Researcher: The surface our nanobody covers is mainly a short helix and the following loop on ThiS, a bacterial sulfur carrier protein.

The target sequence is MKLTINGEDREVAGGTVLALLAELGLNPAATVVEHNHEIVERAAYQETALAEGDVLELVRIVGGG

The starting binder is QVKLEESGGGLVQAGGSLRLSCAASGRTEDIVIMGWFRQTPGKERELVAAIVTGNDETHYADSVKGRFTISRDNAKSTVYLQMNSLKPEDTAVYYCAAMTFTDPDDYWGPGTQVTVSS

Folding the sequences together gives this model.
């Protein structure tokens, strides 16, 4: 599945937002996710399905270590 | 709040197999991702495999795909890494990691050494 992540095309396994964070090794409590121009709340990460051509912005929260 | 302990590492010949275990204790109900990372001296820690605890979706680094399998025991909050067709390049300290929705810091085990001899 091809997605746009932080402005760059990337081939990923797909699935949910949470599965994508797992694939990328990103801590869900330390990552803010915008999916198709809408902020995804952490409670919805496991339920938010990704589709071919989706646009994501992933922003790391710095300072919590 | 979450404590991780790895086991199952050791010395094995190339082409052999090992199974790593990671037992989680404490507030294990908060864990949403568990995984295995590995590190060799002088290099950055790299993701090997990850599993999402809610639906058991799995992901693998390209270097281990087809050879390693991550799985878990829901009742015990334990994850496993089955490592088959081991190569000397797989030699590393393997760390179990856990991530939650509430703590921006990852939880790590102390690591277990895997050594693959040629």
């Amino acid at each position: 599945m091809k997605l746009t992540i932080n402005g760059e095309d990337r081939e990923v396994a797909g699935g949910t937002v949470l599965a994508l964070l797992a694939e990328l090794g990103l801590n869900p409590a330390a990552t803010v996710v915008e999916h198709n121009h809408e902020i995804v709340e952490r409670a919805a990460y496991q339920e938010t399905a990704l589709a071919e051509g989706d646009v994501l912005e992933l922003v790391r929260i710095v300072g919590g270590g | 709040q979450v404590k991780l302990e790895e086991s199952g590492g050791g010395l094995v010949q190339a082409g052999g197999s090992l199974r790593l275990s990671c037992a989680a204790s404490g507030r294990t109900e908060d864990i949403v991702i568990m995984g295995w990372f590995r590190q060799t001296p002088g290099k950055e820690r790299e993701l090997v495999a990850a599993i999402v605890t809610g639906n058991d979706e799995t992901h693998y680094a390209d270097s281990v795909k087809g050879r390693f399998t991550i799985s878990r025991d829901n009742a015990k909050s334990t994850v496993y890494l089955q490592m088959n067709s081991l190569k000397p390049e797989d030699t590393a300290v393997y760390y179990c990691a856990a991530m939650t929705f509430t703590d921006p810091d990852d939880y790590w085990g102390p690591g277990t050494q895997v050594t693959v001899s040629s």

What holds them together, numbering each chain sequentially?

Modeller: The binder's CDR1 and CDR2 lie against target Leu18, Ala19 and Ala22 in the helix. CDR3 follows the loop, hydrogen bonding to target Asn27. The structures and binding effects I describe may be plausible, but all are computed and none measured.

Researcher: How does the binder mutation Asp103 to Gly fare against the starting design?

Modeller: It is predicted to fare worse, with no reliable placement on the target. Asp103 in CDR3 bonds to target Asn27 through its backbone. Glycine keeps that backbone, but its flexibility may loosen the loop.

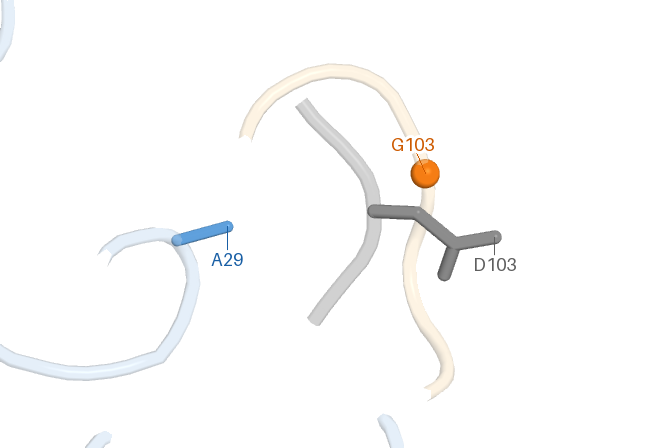
Asp103 to Gly overlaid on the earlier pose near target Ala29, with the old side chain gray, the new orange and the target blue. Throughout, dashed lines are the polar contacts of just the one model drawn; a bond that most other predictions lack is treated as absent in the text.

Researcher: Any binding penalty from Gly54 to Ala with Phe101 to Leu?

Modeller: None; the prediction is a bonus, and this becomes the working design. In CDR2, Ala54 rests against target Gln46, which glycine only grazes. In CDR3, leucine keeps target Pro28 but gives up the ring's contacts with Leu18, Arg42 and Tyr45. Binder Glu57 also leaves target Ala19. Either mutation could explain the gain.

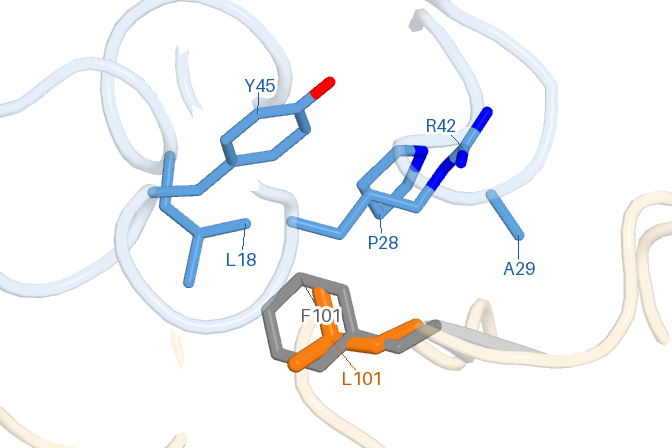
Phe101 to Leu, with target Leu18, Pro28, Arg42 and Tyr45.

Researcher: Does Ile33 to Leu with Ala54 to Thr outperform the working design?

Modeller: No, it is expected to underperform, and its pose is uncertain. Ile33 in CDR1 sits against target Leu18, Ala22 and Pro28, where a differently branched chain may fit poorly. Threonine could also crowd target Gln46.

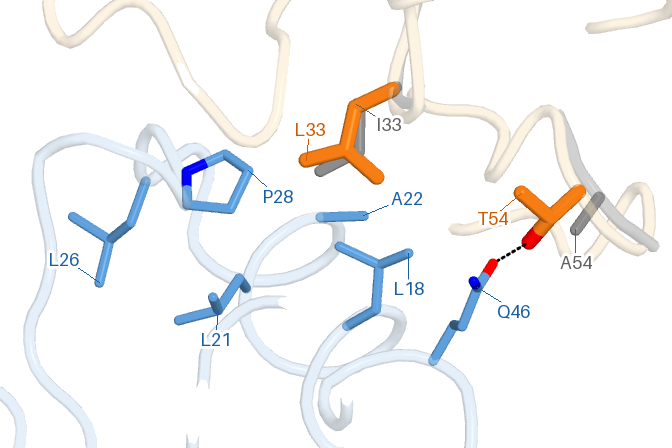
Ile33 to Leu and Ala54 to Thr, with target Leu18, Ala22, Pro28 and Gln46.

Researcher: How do Leu101 to Phe and Asp106 to Asn affect the bound state?

Modeller: It is greatly destabilised in the prediction. Leu101 touches target Pro28 and Asp106 in CDR3 bonds to target Asn27, but without a trustworthy pose I cannot say what replaces those contacts or which mutation matters.

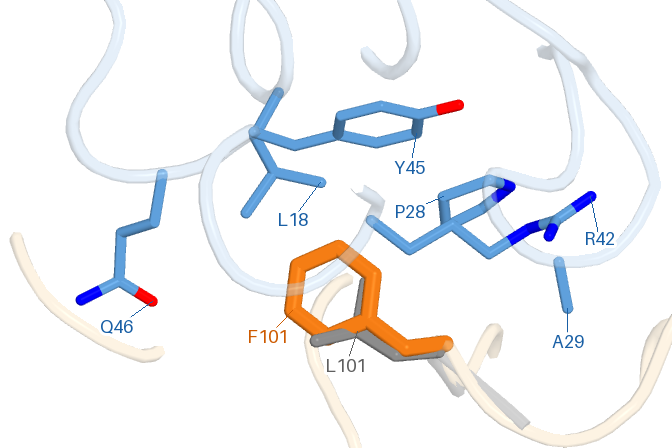
Leu101 to Phe overlaid on the earlier pose, near target Leu18, Pro28, Arg42 and Tyr45.

Researcher: Would His59 to Gly with Pro104 to Thr leave it binding any differently?

Modeller: Yes, much more strongly by prediction, so both enter the working design. Losing His59 in CDR2 removes a hydrogen bond to the target's Ala19 backbone and most contact with Glu23. However, binder Val52 and Glu57 now meet target Ala19, and Glu57 bonds to Thr16, so perhaps glycine lets CDR2 settle closer. In CDR3, Thr104 keeps the backbone bond to target Asn27 and touches Ala29 as well as Ala30. The credit cannot be divided.

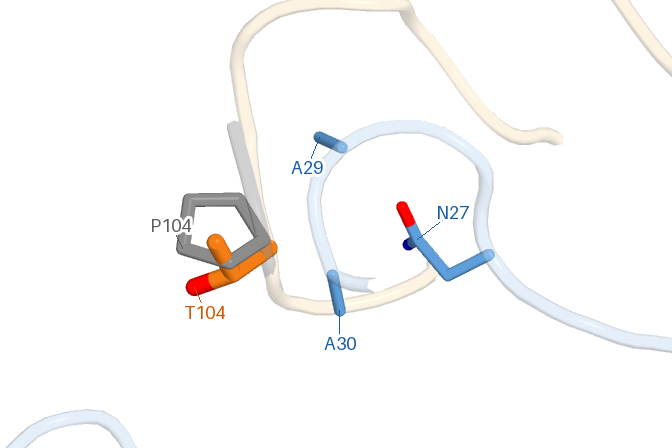
Pro104 to Thr, with target Asn27, Ala29 and Ala30.

Researcher: How does Asp105 to Tyr fare against the working design?

Modeller: Far worse, as modelled. Asp105 in CDR3 only brushes target Asn27. Tyrosine bonds to the target's Ala22 backbone and lies against Ala22 and Gly25, but in a different pose, which apparently costs more than those contacts repay.

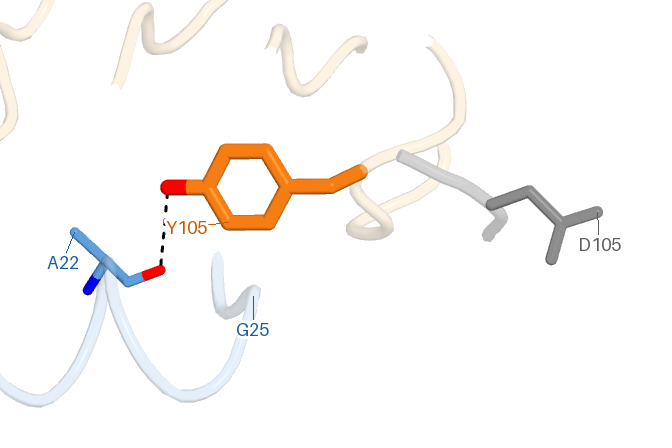
Asp105 to Tyr by target Ala22 and Gly25, with the old binder overlaid on the new pose.

Researcher: Any penalty from Leu101 to Phe with Asp103 to Leu?

Modeller: Yes, a large predicted penalty, and no dependable pose. Both sit at the target's Asn27 and Pro28 stretch. As with glycine, replacing Asp103 may upset the shape of CDR3, though phenylalanine could contribute.

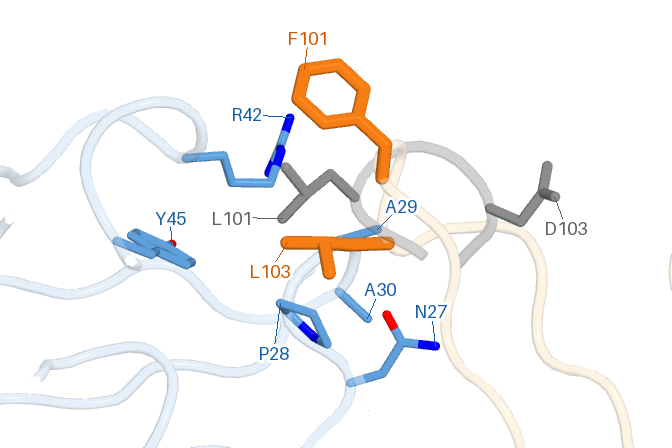
Leu101 to Phe and Asp103 to Leu overlaid on the earlier pose, near target Asn27, Pro28 and Arg42.

Researcher: Does Ile33 to Trp with Val52 to Tyr outperform the working design?

Modeller: No, it is computed to underperform badly, with its placement unresolved. Both original side chains touch target Leu18 on the helix, where there is probably too little room for these rings.

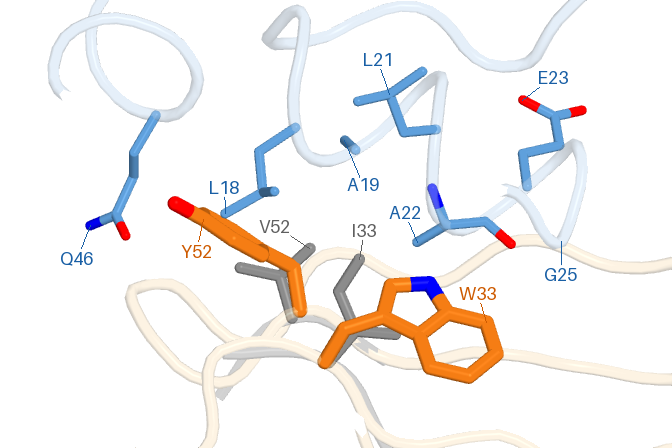
Ile33 to Trp and Val52 to Tyr overlaid on the earlier pose, near target Leu18, Ala19 and Ala22.

Researcher: What do Thr104 to Lys and Asp106 to His do to the bound state?

Modeller: They are predicted to destabilise it severely, leaving no convincing arrangement. Both original residues hydrogen bond to target Asn27, and bulkier replacements may not fit along that loop.

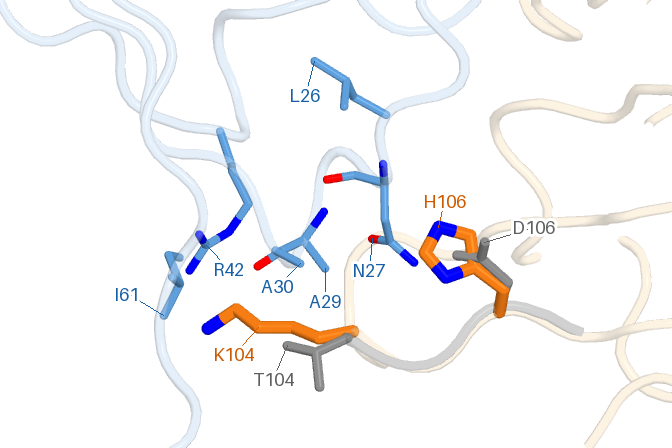
Thr104 to Lys and Asp106 to His overlaid on the earlier pose, near target Asn27, Ala29 and Ala30.

Researcher: Would Ala50 to Met with Asp105 to His change binding?

Modeller: Yes, it is expected to weaken. Met50 in CDR2 touches target Ala22 as alanine does, and His105 stays marginal to target Asn27. Binder framework residue Phe37 loses target Gly25, perhaps because methionine props the surfaces apart.

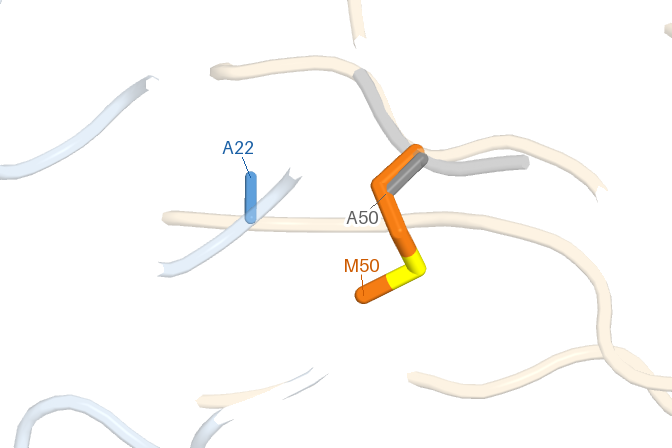
Ala50 to Met, with target Ala22.

Researcher: How does Ala50 to Val with Asp103 to His fare?

Modeller: Far worse in the prediction, with no credible pose. Valine adds bulk against target Ala22, while histidine may disturb the backbone that bonds to target Asn27. Either could be responsible.

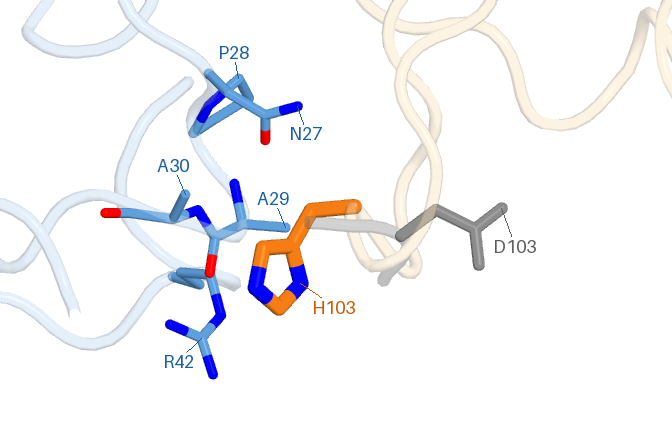
Asp103 to His overlaid on the earlier pose, near target Asn27, Pro28 and Ala29.

Researcher: Any penalty from Leu101 to Phe with Thr104 to Pro?

Modeller: Yes, a computed penalty. Phenylalanine regains target Leu18, Arg42 and Tyr45, and proline keeps threonine's contacts with target Asn27, Ala29 and Ala30. The contacts don't explain the loss; touching more of the target need not help.

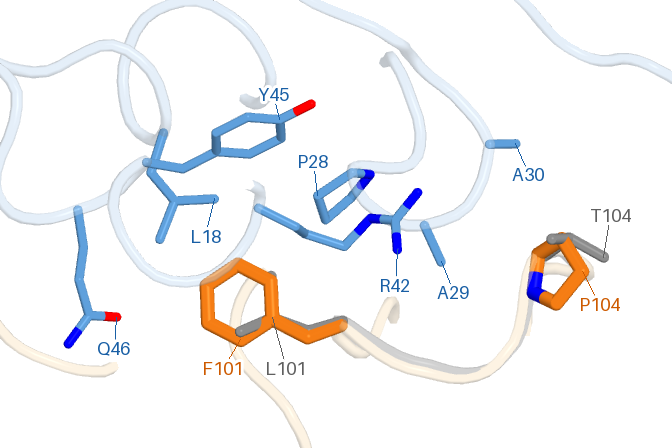
Leu101 to Phe and Thr104 to Pro, with target Leu18, Pro28, Ala29, Ala30, Arg42 and Tyr45.

Researcher: Does Glu57 to Leu outperform the working design?

Modeller: No, it is predicted to underperform. Leucine still touches target Ala19 but cannot reproduce glutamate's hydrogen bonds to the backbone and side chain of target Thr16. With only this mutation present, those bonds are the likely cause.

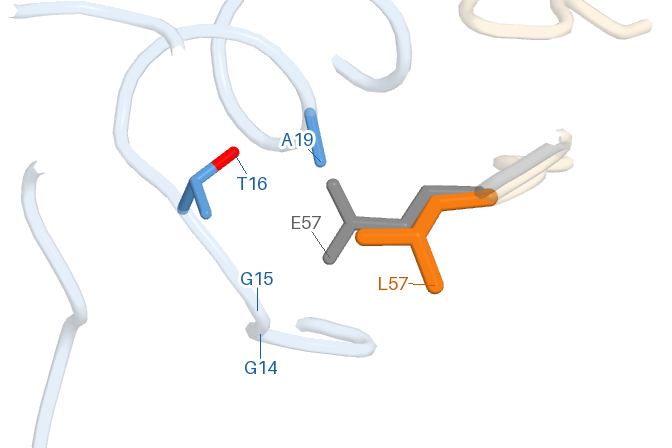
Glu57 to Leu, with target Thr16 and Ala19.

Researcher: What is the impact of Ala50 to Leu with Leu101 to Ile on the bound state?

Modeller: The modelled complex is heavily destabilised and its geometry doubtful. Leucine may crowd target Ala22, and isoleucine, branching nearer the backbone, may sit less well on target Pro28.

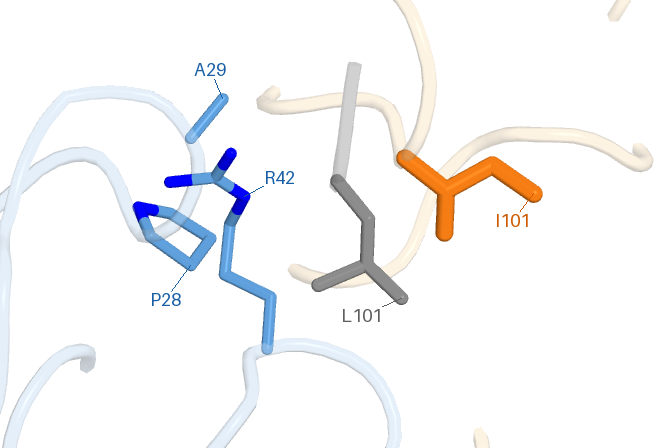
Leu101 to Ile overlaid on the earlier pose, near target Pro28, Ala29 and Arg42.

Researcher: Would Thr100 to Ser leave it binding any differently?

Modeller: Essentially no differently, by prediction, so Thr100 stays. Either side chain at this CDR3 position merely skims target Asn27, Pro28 and Ala29, so the methyl group seems to matter little.

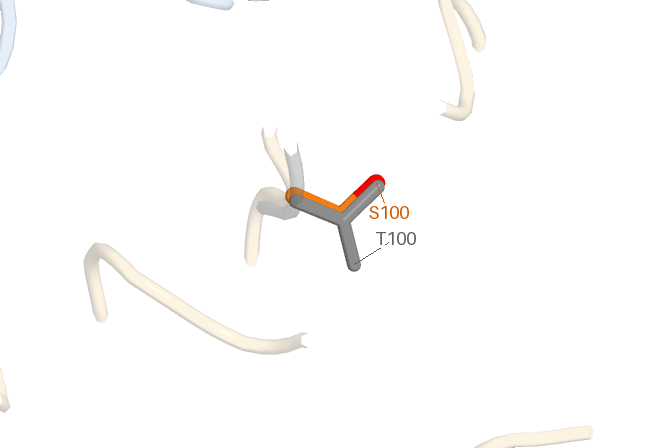
Thr100 to Ser, with no target residue close enough to draw.

Researcher: How does Ala50 to Tyr with Val52 to Met fare?

Modeller: It is expected to fare far worse, and the docking is unreliable. The small originals meet target Leu18, Ala19 and Ala22, so larger side chains plausibly hold CDR2 off the helix.

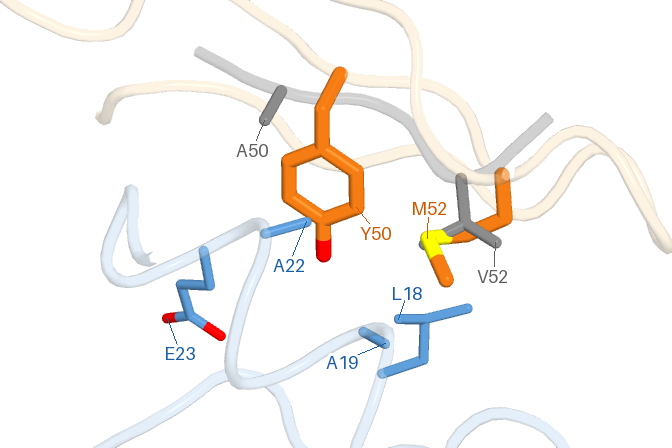
Ala50 to Tyr and Val52 to Met, with target Leu18, Ala19, Ala22 and Glu23.

Researcher: Any penalty from Asp106 to Asn alone?

Modeller: None; it brings a predicted gain and joins the working design. The neutral amide keeps the hydrogen bond to target Asn27, and Met99 in the binder's CDR3 gains contact with target Gly25. Shedding a charge at the interface may help. The earlier loss with this mutation may therefore reflect the accompanying Phe101 or the different residues then at 59 and 104.

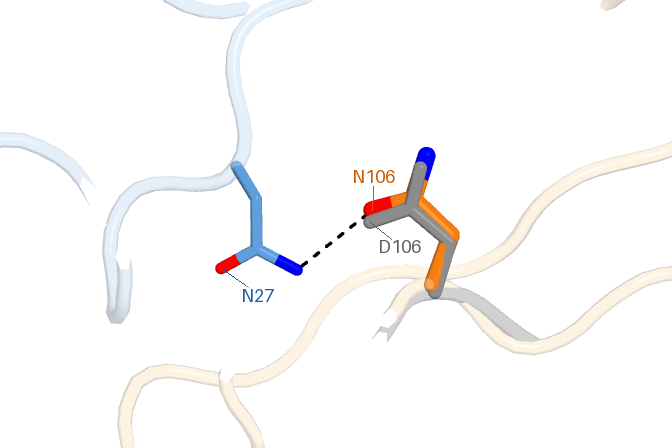
Asp106 to Asn, with target Asn27.

Researcher: Does Val32 to Asp with Gly59 to Val outperform that design?

Modeller: No, it falls far short in the prediction. In CDR1, charged aspartate all but abandons the hydrophobic target Leu18. Val59 reaches target Ala19 and Glu23, and Glu57 presses closer to target Thr16, but binder Leu47, Ala50 and Met99 lose target Gly25, Ala22 and Leu26 respectively. Valine may act as a wedge, though its effect isn't isolated.

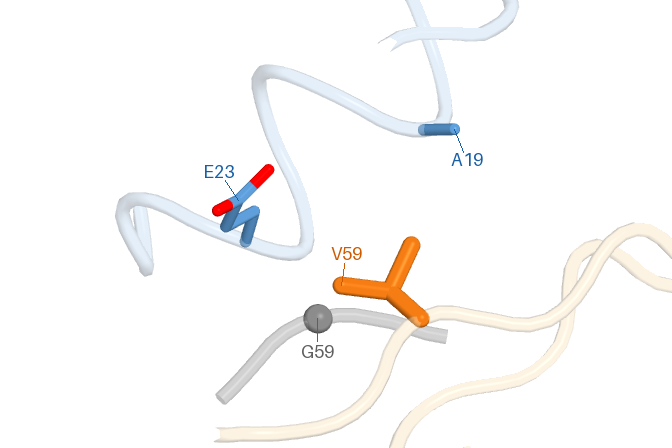
Gly59 to Val, with target Ala19 and Glu23.

Researcher: How do Ile33 to Phe and Glu57 to Tyr affect the bound state?

Modeller: It is destabilised, as computed. Phe33 trades target Leu18 for Leu21 while keeping Ala22 and Pro28. Tyr57 touches target Gly15 and Ala19 but forfeits the Thr16 bonds, as leucine does. Binder Met99 also loses target Gly25.

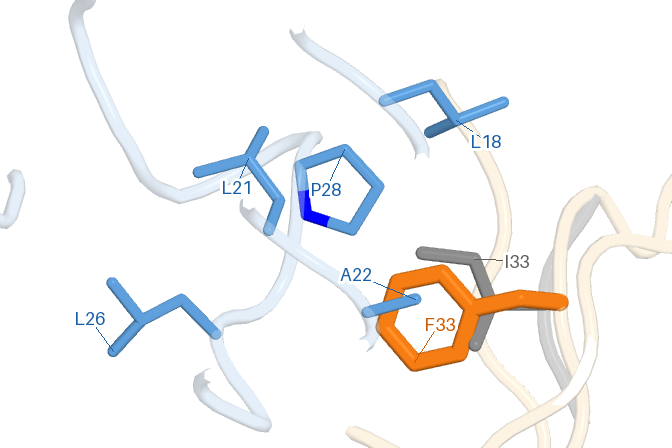
Ile33 to Phe, with target Leu18, Leu21, Ala22 and Pro28.

Researcher: Which design is best overall?

Modeller: The one carrying Gly54 to Ala, His59 to Gly, Phe101 to Leu, Pro104 to Thr and Asp106 to Asn. It has a confidently modelled interface and is predicted to bind far better than the start.

Its sequence is QVKLEESGGGLVQAGGSLRLSCAASGRTEDIVIMGWFRQTPGKERELVAAIVTANDETGYADSVKGRFTISRDNAKSTVYLQMNSLKPEDTAVYYCAAMTLTDTDNYWGPGTQVTVSS

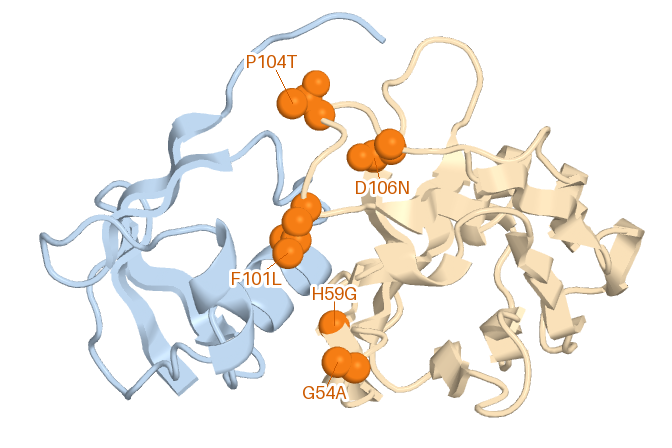
The final complex, with the target pale blue, the binder pale orange and the changed side chains as orange spheres.

Researcher: What does this target want from a binder?

Modeller: Against the target helix, the predictions favor compact hydrophobic side chains: binder Val32, Ile33, Ala50 and Val52. Gly59 leaves room beside them, Glu57 hydrogen bonds to target Thr16, and framework Phe37 and Leu47 cover target Gly25.

Along the target loop, they favor hydrophobic Met99 and Leu101 at Pro28, small Thr104 at Ala29 and Ala30, and hydrogen bonds to Asn27 from the Asp103 backbone and neutral Asn106.

They disfavor replacing Glu57 or Asp103, and putting tyrosine at 105. Mostly on evidence from paired mutations, they also disfavor bulk at 33, 50, 52 and 59, charge at 32, and phenylalanine at 101.